Client: Which surface of the target does the binder cover?

Consultant: A patch of strands and adjoining loops on MSMEG_5790/MSMEI_5637, an uncharacterized Mycolicibacterium smegmatis protein. All structures and binding outcomes here are computed rather than measured.

Client: The target is: MPAGVDLEKETVITGRVVDGSGQAVGGAFVRLLDGSDEFTAEVVASATGDFRFFAAPGTWTVRALSSAGNGNVTVAPTGAGIHEVDVKVA

The starting antibody Fv is: VH: EVQLVQSGAEVKKPGSSVKVSCKASGGIFSKFVISWVRQAPGQGLEWMGVIIPRIRESDYAQKFQGRVTITADESTSTAYMELSSLRSEDTAVYYCARYPSLSSENSEAYWGQGTLVTVSS VL: NFMLTQPHSVSESPGKTVTISCTRSSGTLNPLMVQWYQQRPGSAPTTVIYRASNRPSGVPDRFSGSIDSSSNSASLTISGLKTEDEADYYCQSQSSKDYGVVFGGGTKLTVL

Folding the sequences together gives this model.
Amino acid sequence: MPAGVDLEKETVITGRVVDGSGQAVGGAFVRLLDGSDEFTAEVVASATGDFRFFAAPGTWTVRALSSAGNGNVTVAPTGAGIHEVDVKVA
Amino acid sequence: EVQLVQSGAEVKKPGSSVKVSCKASGGIFSKFVISWVRQAPGQGLEWMGVIIPRIRESDYAQKFQGRVTITADESTSTAYMELSSLRSEDTAVYYCARYPSLSSENSEAYWGQGTLVTVSS
Amino acid sequence: NFMLTQPHSVSESPGKTVTISCTRSSGTLNPLMVQWYQQRPGSAPTTVIYRASNRPSGVPDRFSGSIDSSSNSASLTISGLKTEDEADYYCQSQSSKDYGVVFGGGTKLTVL
């Protein structure tokens, strides 16, 4: 639980970037795209493939660009809290 | 301070290739996103392609697909752009430009000094 | 892909204000991915505005940027024009899905 995060108010999208065998892929560039596929934020995934975004409820696409390939996944948080989603790259 | 220093001017014949280097200092090279941009005399800026050194991913503008190769060497903090099958219309100043890949506070691009490539018979 | 359209040239007198437009042809112009560059003759471009409205350190506050979503355009405004502002100005945006870059055609600013 990160310091200063109010999960009663904040919507958090988190997960891991993984390859086709389910192995974590570190260091991927991970973008958050809104419902119109427009850029909102970017982070670099940790060495263990972890990423995190703060986003309003709604439909989002998480897109990863990595040495193991690219991938994306749609996630649609309806309210505050942690919303976990993995991104498979190939 | 981030600095991008490019290799010197080149004169080339049609049909040959040119490889321009771009050495970065003053930052963490693996966090860079390096674009190559050219400018023909009296013309505007034209994007050629990009490399993300950390993941060794390159992408190219459609116009240059098949003729351009962009690479990076993390050990020397240097990006390279190679353009093959040169024509007279490839005469231009070639720039590298670094984009920060993270953090909104450092989103401004930094530009190399430019490399004049002249293609003449 | 999309295009960014700028006027070919603009001119104005010292002390006055000029606005240079940059209109995206398709899809929504993303303020987080809009930059403006100044290029003086013989020199590399330098950033005067990033993320639509932010000034880098050392850029005078008479340079400002804005977005008009109804016209799908960005604007660079230069107030209190000085002769040293005479240059070419380029807007630039990026693809939201990858690191593809699009430049506007450039605008030559003449300070009369």
């Amino acid at each position: 639980m990160p310091a200063g995060v109010d999960l009663e108010k904040e919507t958090v999208i988190t997960g891991r970037v993984v390859d086709g065998s389910g192995q974590a892929v570190g260091g991927a560039f991970v973008r958050l795209l809104d419902g119109s596929d427009e850029f909102t934020a970017e982070v670099v995934a940790s060495a263990t493939g972890d990423f995190r975004f703060f986003a309003a409820p709604g439909t989002w696409t998480v897109r990863a660009l990595s040495s193991a390939g690219n991938g994306n996944v749609t996630v649609a948080p309806t309210g505050a809290g942690i919303h976990e989603v993995d991104v498979k790259v190939a | 301070e981030v600095q991008l220093v490019q290799s010197g001017a080149e004169v080339k014949k049609p049909g040959s290739s040119v490889k321009v280097s771009c050495k970065a200092s003053g930052g963490i090279f693996s966090k860079f996103v390096i674009s190559w941009v050219r400018q023909a005399p009296g013309q505007g800026l034209e994007w050629m392609g990009v490399i993300i050194p950390r993941i060794r991913e390159s992408d190219y503008a459609q116009k240059f697909q098949g003729r351009v190769t962009i690479t990076a060497d993390e050990s020397t903090s240097t990006a390279y752009m190679e353009l093959s099958s040169l024509r007279s219309e490839d005469t231009a100043v070639y720039y590298c430009a670094r984009y920060p890949s993270l953090s909104s506070e450092n989103s401004e691009a930094y530009w190399g000094q430019g490399t004049l490539v002249t293609v003449s018979s | 892909n999309f295009m960014l359209t700028q006027p070919h040239s603009v001119s104005e007198s010292p002390g006055k204000t000029v606005t240079i437009s940059c209109t995206r042809s398709s899809g929504t112009l993303n303020p987080l991915m809009v930059q403006w560059y100044q290029q003086r003759p013989g020199s590399a471009p330098t950033t005067v505005i990033y993320r639509a409205s932010n000034r880098p350190s050392g850029v005078p506050d008479r340079f400002s940027g804005s977005i008009d979503s109804s016209s799908n355009s960005a604007s660079l405004t230069i107030s209190g024009l000085k002769t040293e502002d005479e240059a070419d100005y380029y807007c630039q945006s990026q693809s939201s899905k990858d690191y593809g870059v699009v430049f506007g055609g450039g605008t030559k600013l003449t300070v009369l």

Consultant: Numbering is sequential along each chain. Binder residues carry VH or VL; the rest are the target's. Each trial modifies the parent sequence, the best design so far.

Client: Would VH R54Q + VL Q94Y disrupt binding?

Consultant: No, predicted binding stays equally poor. Neither the start nor this variant docks convincingly, leaving no contacts to compare.

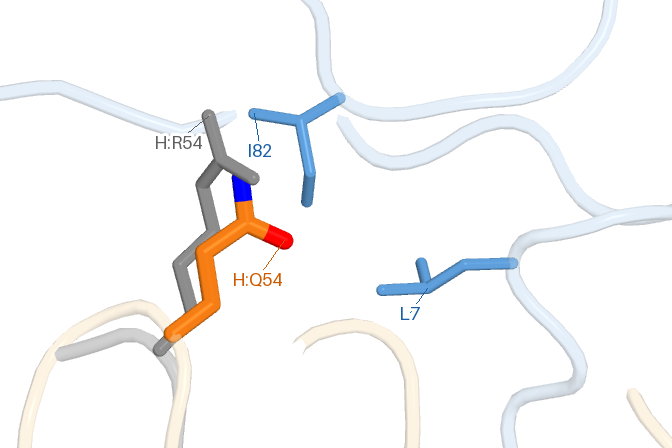
VH R54Q near target Leu7 and Ile82, with the old binder overlaid on the new pose (old side chain gray, new orange, target blue). These views use one predicted model apiece and draw its polar contacts as dashes; the text follows the consensus of the predictions, so the two can differ.

Client: What's the effect of VH I55Y + VL N30F?

Consultant: Neutral, as modelled. There is still no reliable placement, so the start remains the parent sequence.

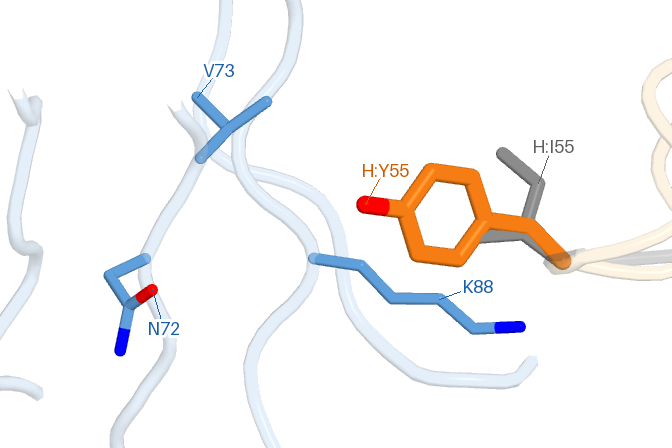
VH I55Y near target Asn72, Val73 and Lys88, with the old binder overlaid on the new pose.

Client: Describe the binding consequence of VH I52F + VL L32K.

Consultant: A predicted improvement. A defined pose appears: VH Phe52 rests against hydrophobic Phe29 and Leu65, while VL Lys32 lies along Phe39 and hydrogen-bonds to the Thr40 backbone. Either change could be responsible, and both carry forward.

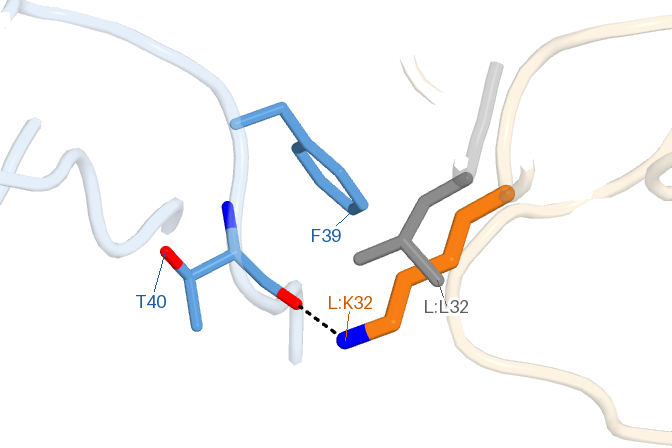
VL L32K with target Phe39 and Thr40.

Client: Would VH E57V + VH S101P disrupt binding?

Consultant: No, it enhances predicted binding. VH Glu57 only grazes Ser66 and Ser67, whereas valine meets Leu65, plausibly a better match for a nonpolar side chain. VH Pro101 brushes Glu42, where serine has no lasting contact. Both join the parent sequence.

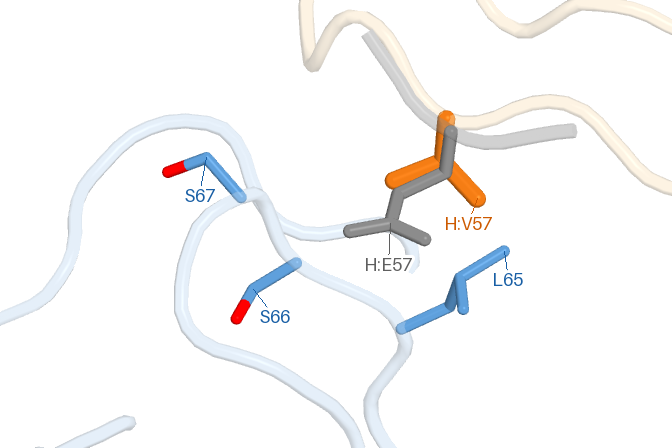
VH E57V with target Leu65, Ser66 and Ser67.

Client: What's the effect of VL M33E + VL K97Q?

Consultant: Strongly negative in the prediction, with no dependable pose left. In the parent sequence, VL Met33 sits against Phe39 and VL Lys97 forms a salt bridge with Asp37. Placing a carboxylate beside the ring, removing the bridge, or both may be to blame.

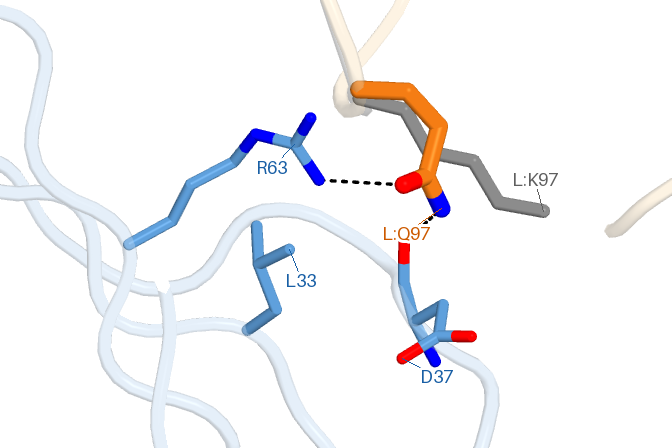
VL K97Q with target Leu33, Asp37 and Arg63.

Client: Describe the consequence of VL M33L + VL D98S.

Consultant: Essentially none is predicted. VL Leu33 preserves the hydrophobic contact with Phe39, and VL residue 98 bonds to Arg31 through its backbone, which serine also supplies. Neutral changes like these are not kept.

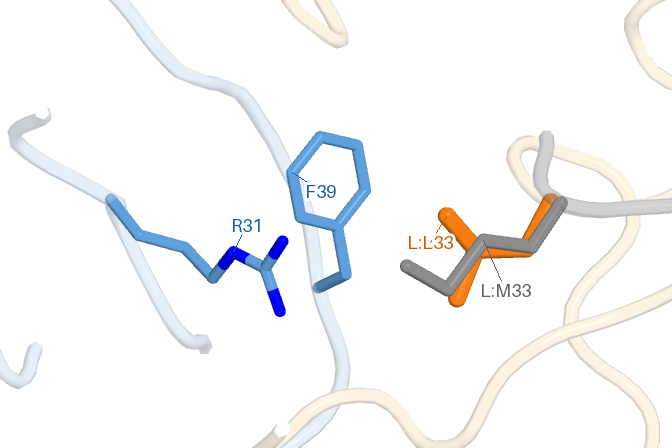
VL M33L with target Arg31 and Phe39.

Client: Would VL N30Q + VL Y99R disrupt binding?

Consultant: Yes, predicted binding weakens. VL Gln30 leans on Glu38 but loses asparagine's hydrogen bond to the Phe39 backbone. VL Arg99 replaces tyrosine's hydrogen bond to Glu42 with a salt bridge, yet brings positive charge near Arg31. Either cost might outweigh that bridge.

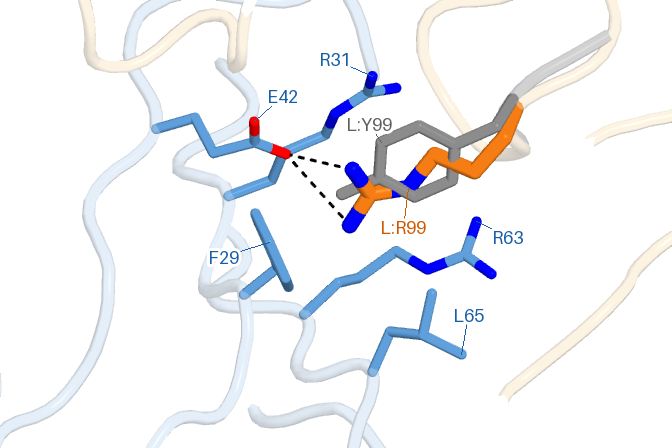
VL Y99R with target Arg31, Glu42 and Leu65.

Client: What's the effect of VL T28S + VL S95E?

Consultant: Neutral, by prediction. VL residue 28 skims Glu38 either way. VL Glu95 only grazes Arg31, losing serine's backbone hydrogen bond to it at no evident cost.

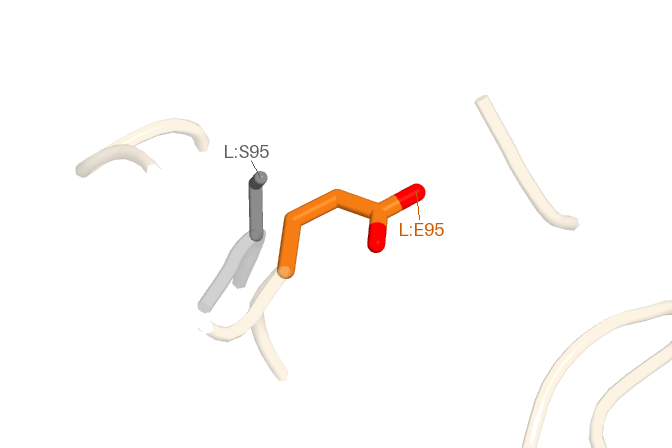
VL S95E, with no target residue close enough to draw.

Client: Describe the consequence of VH A109M + VL K32D.

Consultant: A predicted decline. VH residue 109 makes no consistent contact in either form. VL Asp32 hardly reaches Phe39 and loses the Thr40 bond, suggesting that lysine's long side chain matters.

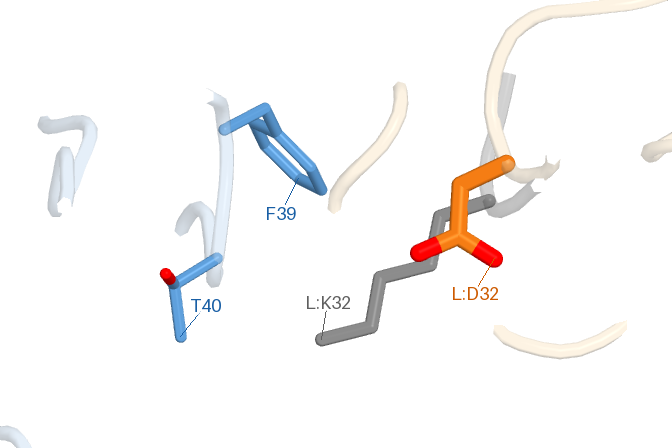
VL K32D with target Phe39 and Thr40.

Client: Would VL K32D + VL Q94M + VL S95E disrupt binding?

Consultant: Yes, modelled binding suffers. VL Asp32 again gives up close packing on Phe39. VL Met94 loses glutamine's faint contact with Arg31, while VL Glu95 keeps the backbone bond here. Aspartate, shared with the previous trial, is the likeliest cause.

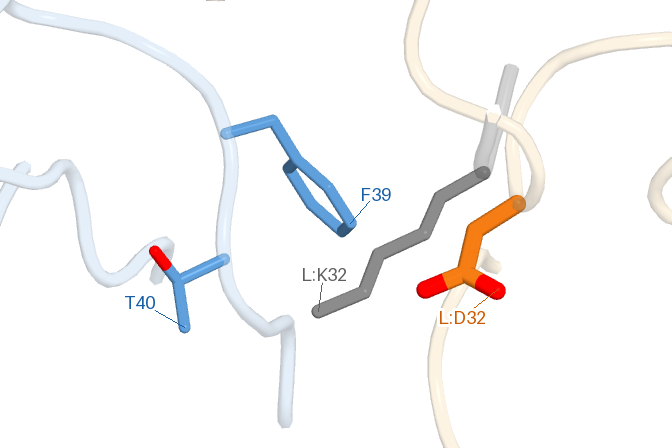
VL K32D beside target Phe39 and Thr40.

Client: What's the effect of VH R54T + VH I55L + VL K97H?

Consultant: Neutral, as computed. VH Thr54 drops arginine's contacts with Gly27 and Val44, while VH Leu55 still covers Phe29, Leu65 and Ser66. VL His97 loses the salt bridge but stays against Asp37 and adds a hydrogen bond to Arg63, so the bridge seems replaceable.

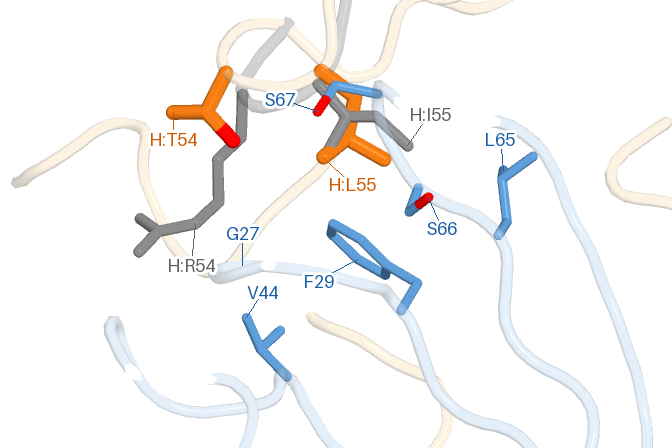
VH R54T + VH I55L with target Gly27, Phe29, Val44 and Leu65.

Client: Describe the consequence of VH V57H + VL N30L.

Consultant: A decline in predicted binding. VH His57 still contacts Leu65. VL Leu30 touches Phe39, but its side chain cannot hydrogen-bond to that backbone, and nearby VL Lys32 loses hold of Phe39 and Thr40. That disturbance may explain the result.

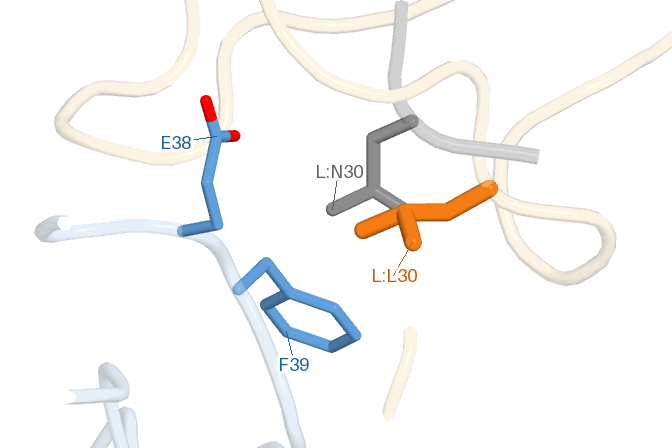
VL N30L with target Glu38 and Phe39.

Client: Would VL M33L + VL Q94E disrupt binding?

Consultant: No, predicted binding looks undisturbed. VL Leu33 again stays on Phe39. VL Glu94 turns a glancing contact with Arg31 into a salt bridge, but the backbone bonds from VL Ser95 and VL Asp98 to that arginine disappear, perhaps cancelling the gain.

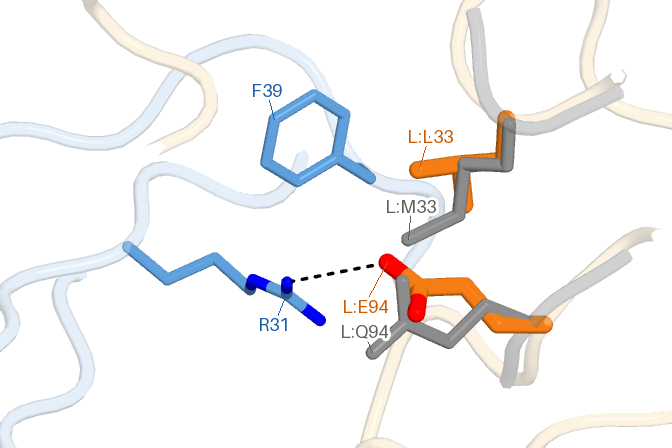
VL M33L + VL Q94E with target Arg31 and Phe39.

Client: What's the effect of VH P101N + VL N30S + VL S96L?

Consultant: Strongly negative, with no trustworthy pose predicted. In the parent sequence, VL Ser96 hydrogen-bonds to Arg31, Glu38 and the Phe39 backbone, which VL Asn30 also engages; VH Pro101 merely brushes Glu42. Leucine's bulk and missing hydroxyl could break this network, though no single change is isolated.

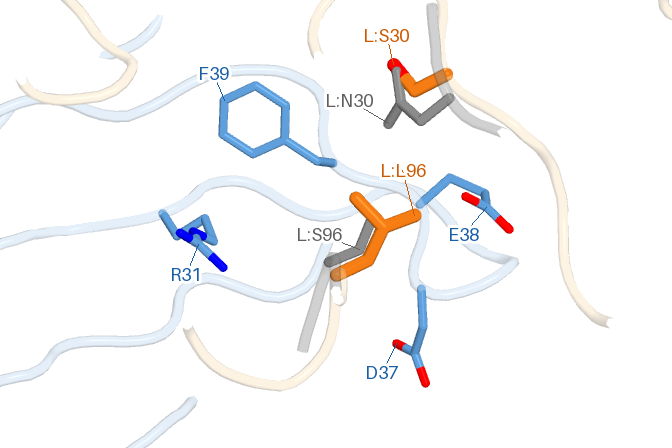
VL N30S + VL S96L with target Arg31, Asp37, Glu38 and Phe39.

Client: Describe the consequence of VH F52I + VL Q94E.

Consultant: A modelled decline. VH Ile52 keeps Phe29 but loses Leu65, while VH Ile55 slips off Phe29 and VH Val57 off Leu65. VL Glu94 bridges to Arg31 as it does in an earlier neutral trial, so suspicion falls on VH Ile52.

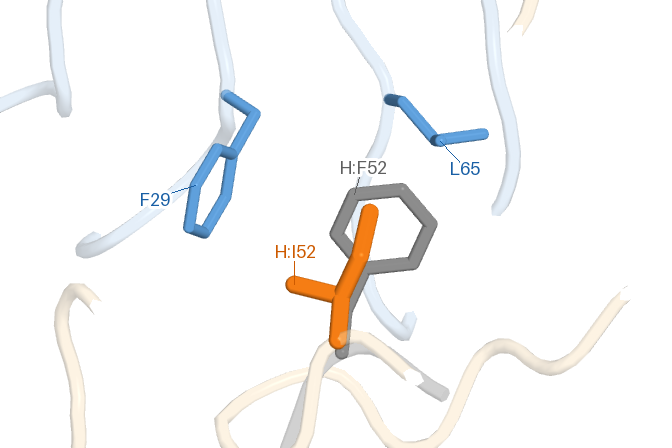
VH F52I with target Phe29 and Leu65.

Client: Would VH I55L + VH L102S + VL K97G disrupt binding?

Consultant: Yes, binding is expected to weaken. VH Leu55 retains most of isoleucine's contacts. VH Ser102 trades packing on Phe39 for hydrogen bonds to the Glu42 backbone, and VL Gly97 abandons Asp37 altogether. Those two shortened side chains seem the likelier causes.

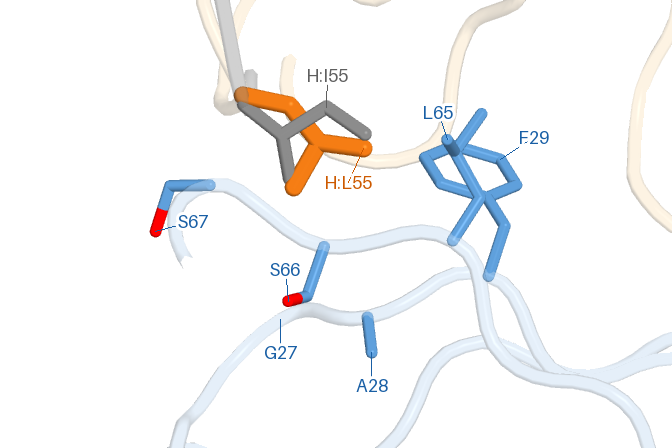
VH I55L with target Phe29, Leu65, Ser66 and Ser67.

Client: What's the effect of VH A109M + VL L29I + VL S95E?

Consultant: Neutral in the prediction. The first two positions have no stable target contact before or after, and VL Glu95 exchanges the backbone bond to Arg31 for a light touch.

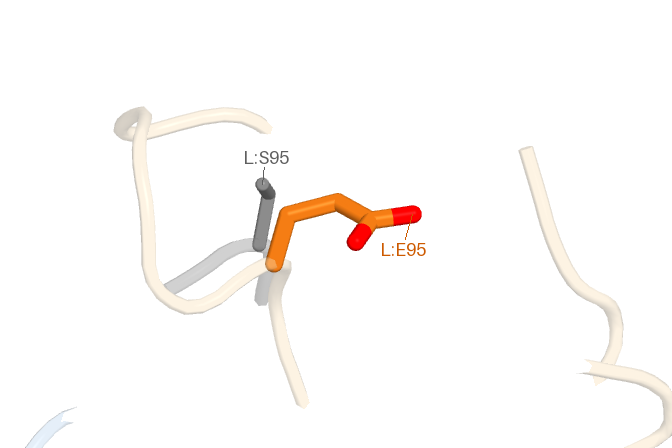
VL S95E, with no target residue near enough to show.

Client: Describe the consequence of VH F52L + VL Q94M + VL S95E.

Consultant: A predicted improvement, and all three are kept. VH Leu52 holds Phe29 but releases Leu65, VL Met94 leaves Arg31, and VL Glu95 only skims it. These losses don't explain the gain, though new packing elsewhere may contribute: VH Lys31 on Val44, VH Ser103 on Ala41 and VL Lys32 on Thr40.

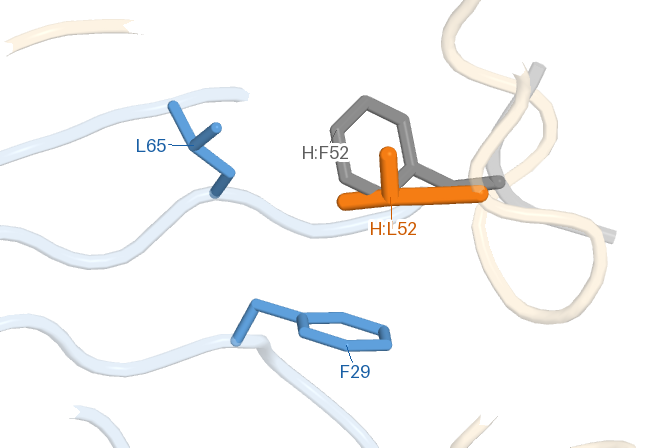
VH F52L with target Phe29 and Leu65.

Client: Which design comes out best overall?

Consultant: That one, carrying VH I52L + VH E57V + VH S101P + VL L32K + VL Q94M + VL S95E. Its predicted binding is far better than the start's, with moderate confidence in the interface.

Its sequence is: VH: EVQLVQSGAEVKKPGSSVKVSCKASGGIFSKFVISWVRQAPGQGLEWMGVILPRIRVSDYAQKFQGRVTITADESTSTAYMELSSLRSEDTAVYYCARYPPLSSENSEAYWGQGTLVTVSS VL: NFMLTQPHSVSESPGKTVTISCTRSSGTLNPKMVQWYQQRPGSAPTTVIYRASNRPSGVPDRFSGSIDSSSNSASLTISGLKTEDEADYYCQSMESKDYGVVFGGGTKLTVL

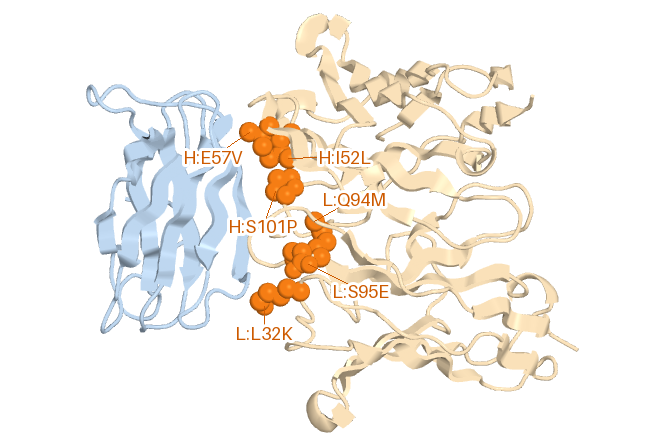
The final complex, target pale blue and binder pale orange, with side chains that differ from the start as orange spheres.

Client: What does this target want from a binder?

Consultant: The predictions favor covering two aromatic rings. Phe29 takes hydrophobic VH Val33, VH Leu52 and VH Ile55. Shape seems to matter at VH 52, where leucine and phenylalanine appear in better designs than isoleucine. Phe39 takes VH Leu102, the long VL Lys32, and methionine or leucine at VL 33.

Around them, the predictions favor compact hydrogen-bonding residues: VL Asn30 and VL Ser96 at the Phe39 backbone, and VH Ser103 at Glu42. VL Tyr99 spans Arg31 and Glu42, and lysine or histidine at VL 97 reaches Asp37.

They disfavor acids at VL 32 or VL 33, replacing VL Asn30, leucine at VL 96, arginine beside Arg31, and trimming VL 97 and VH 102 together, though each warning comes from combined changes. An added salt bridge does not by itself promise better predicted binding.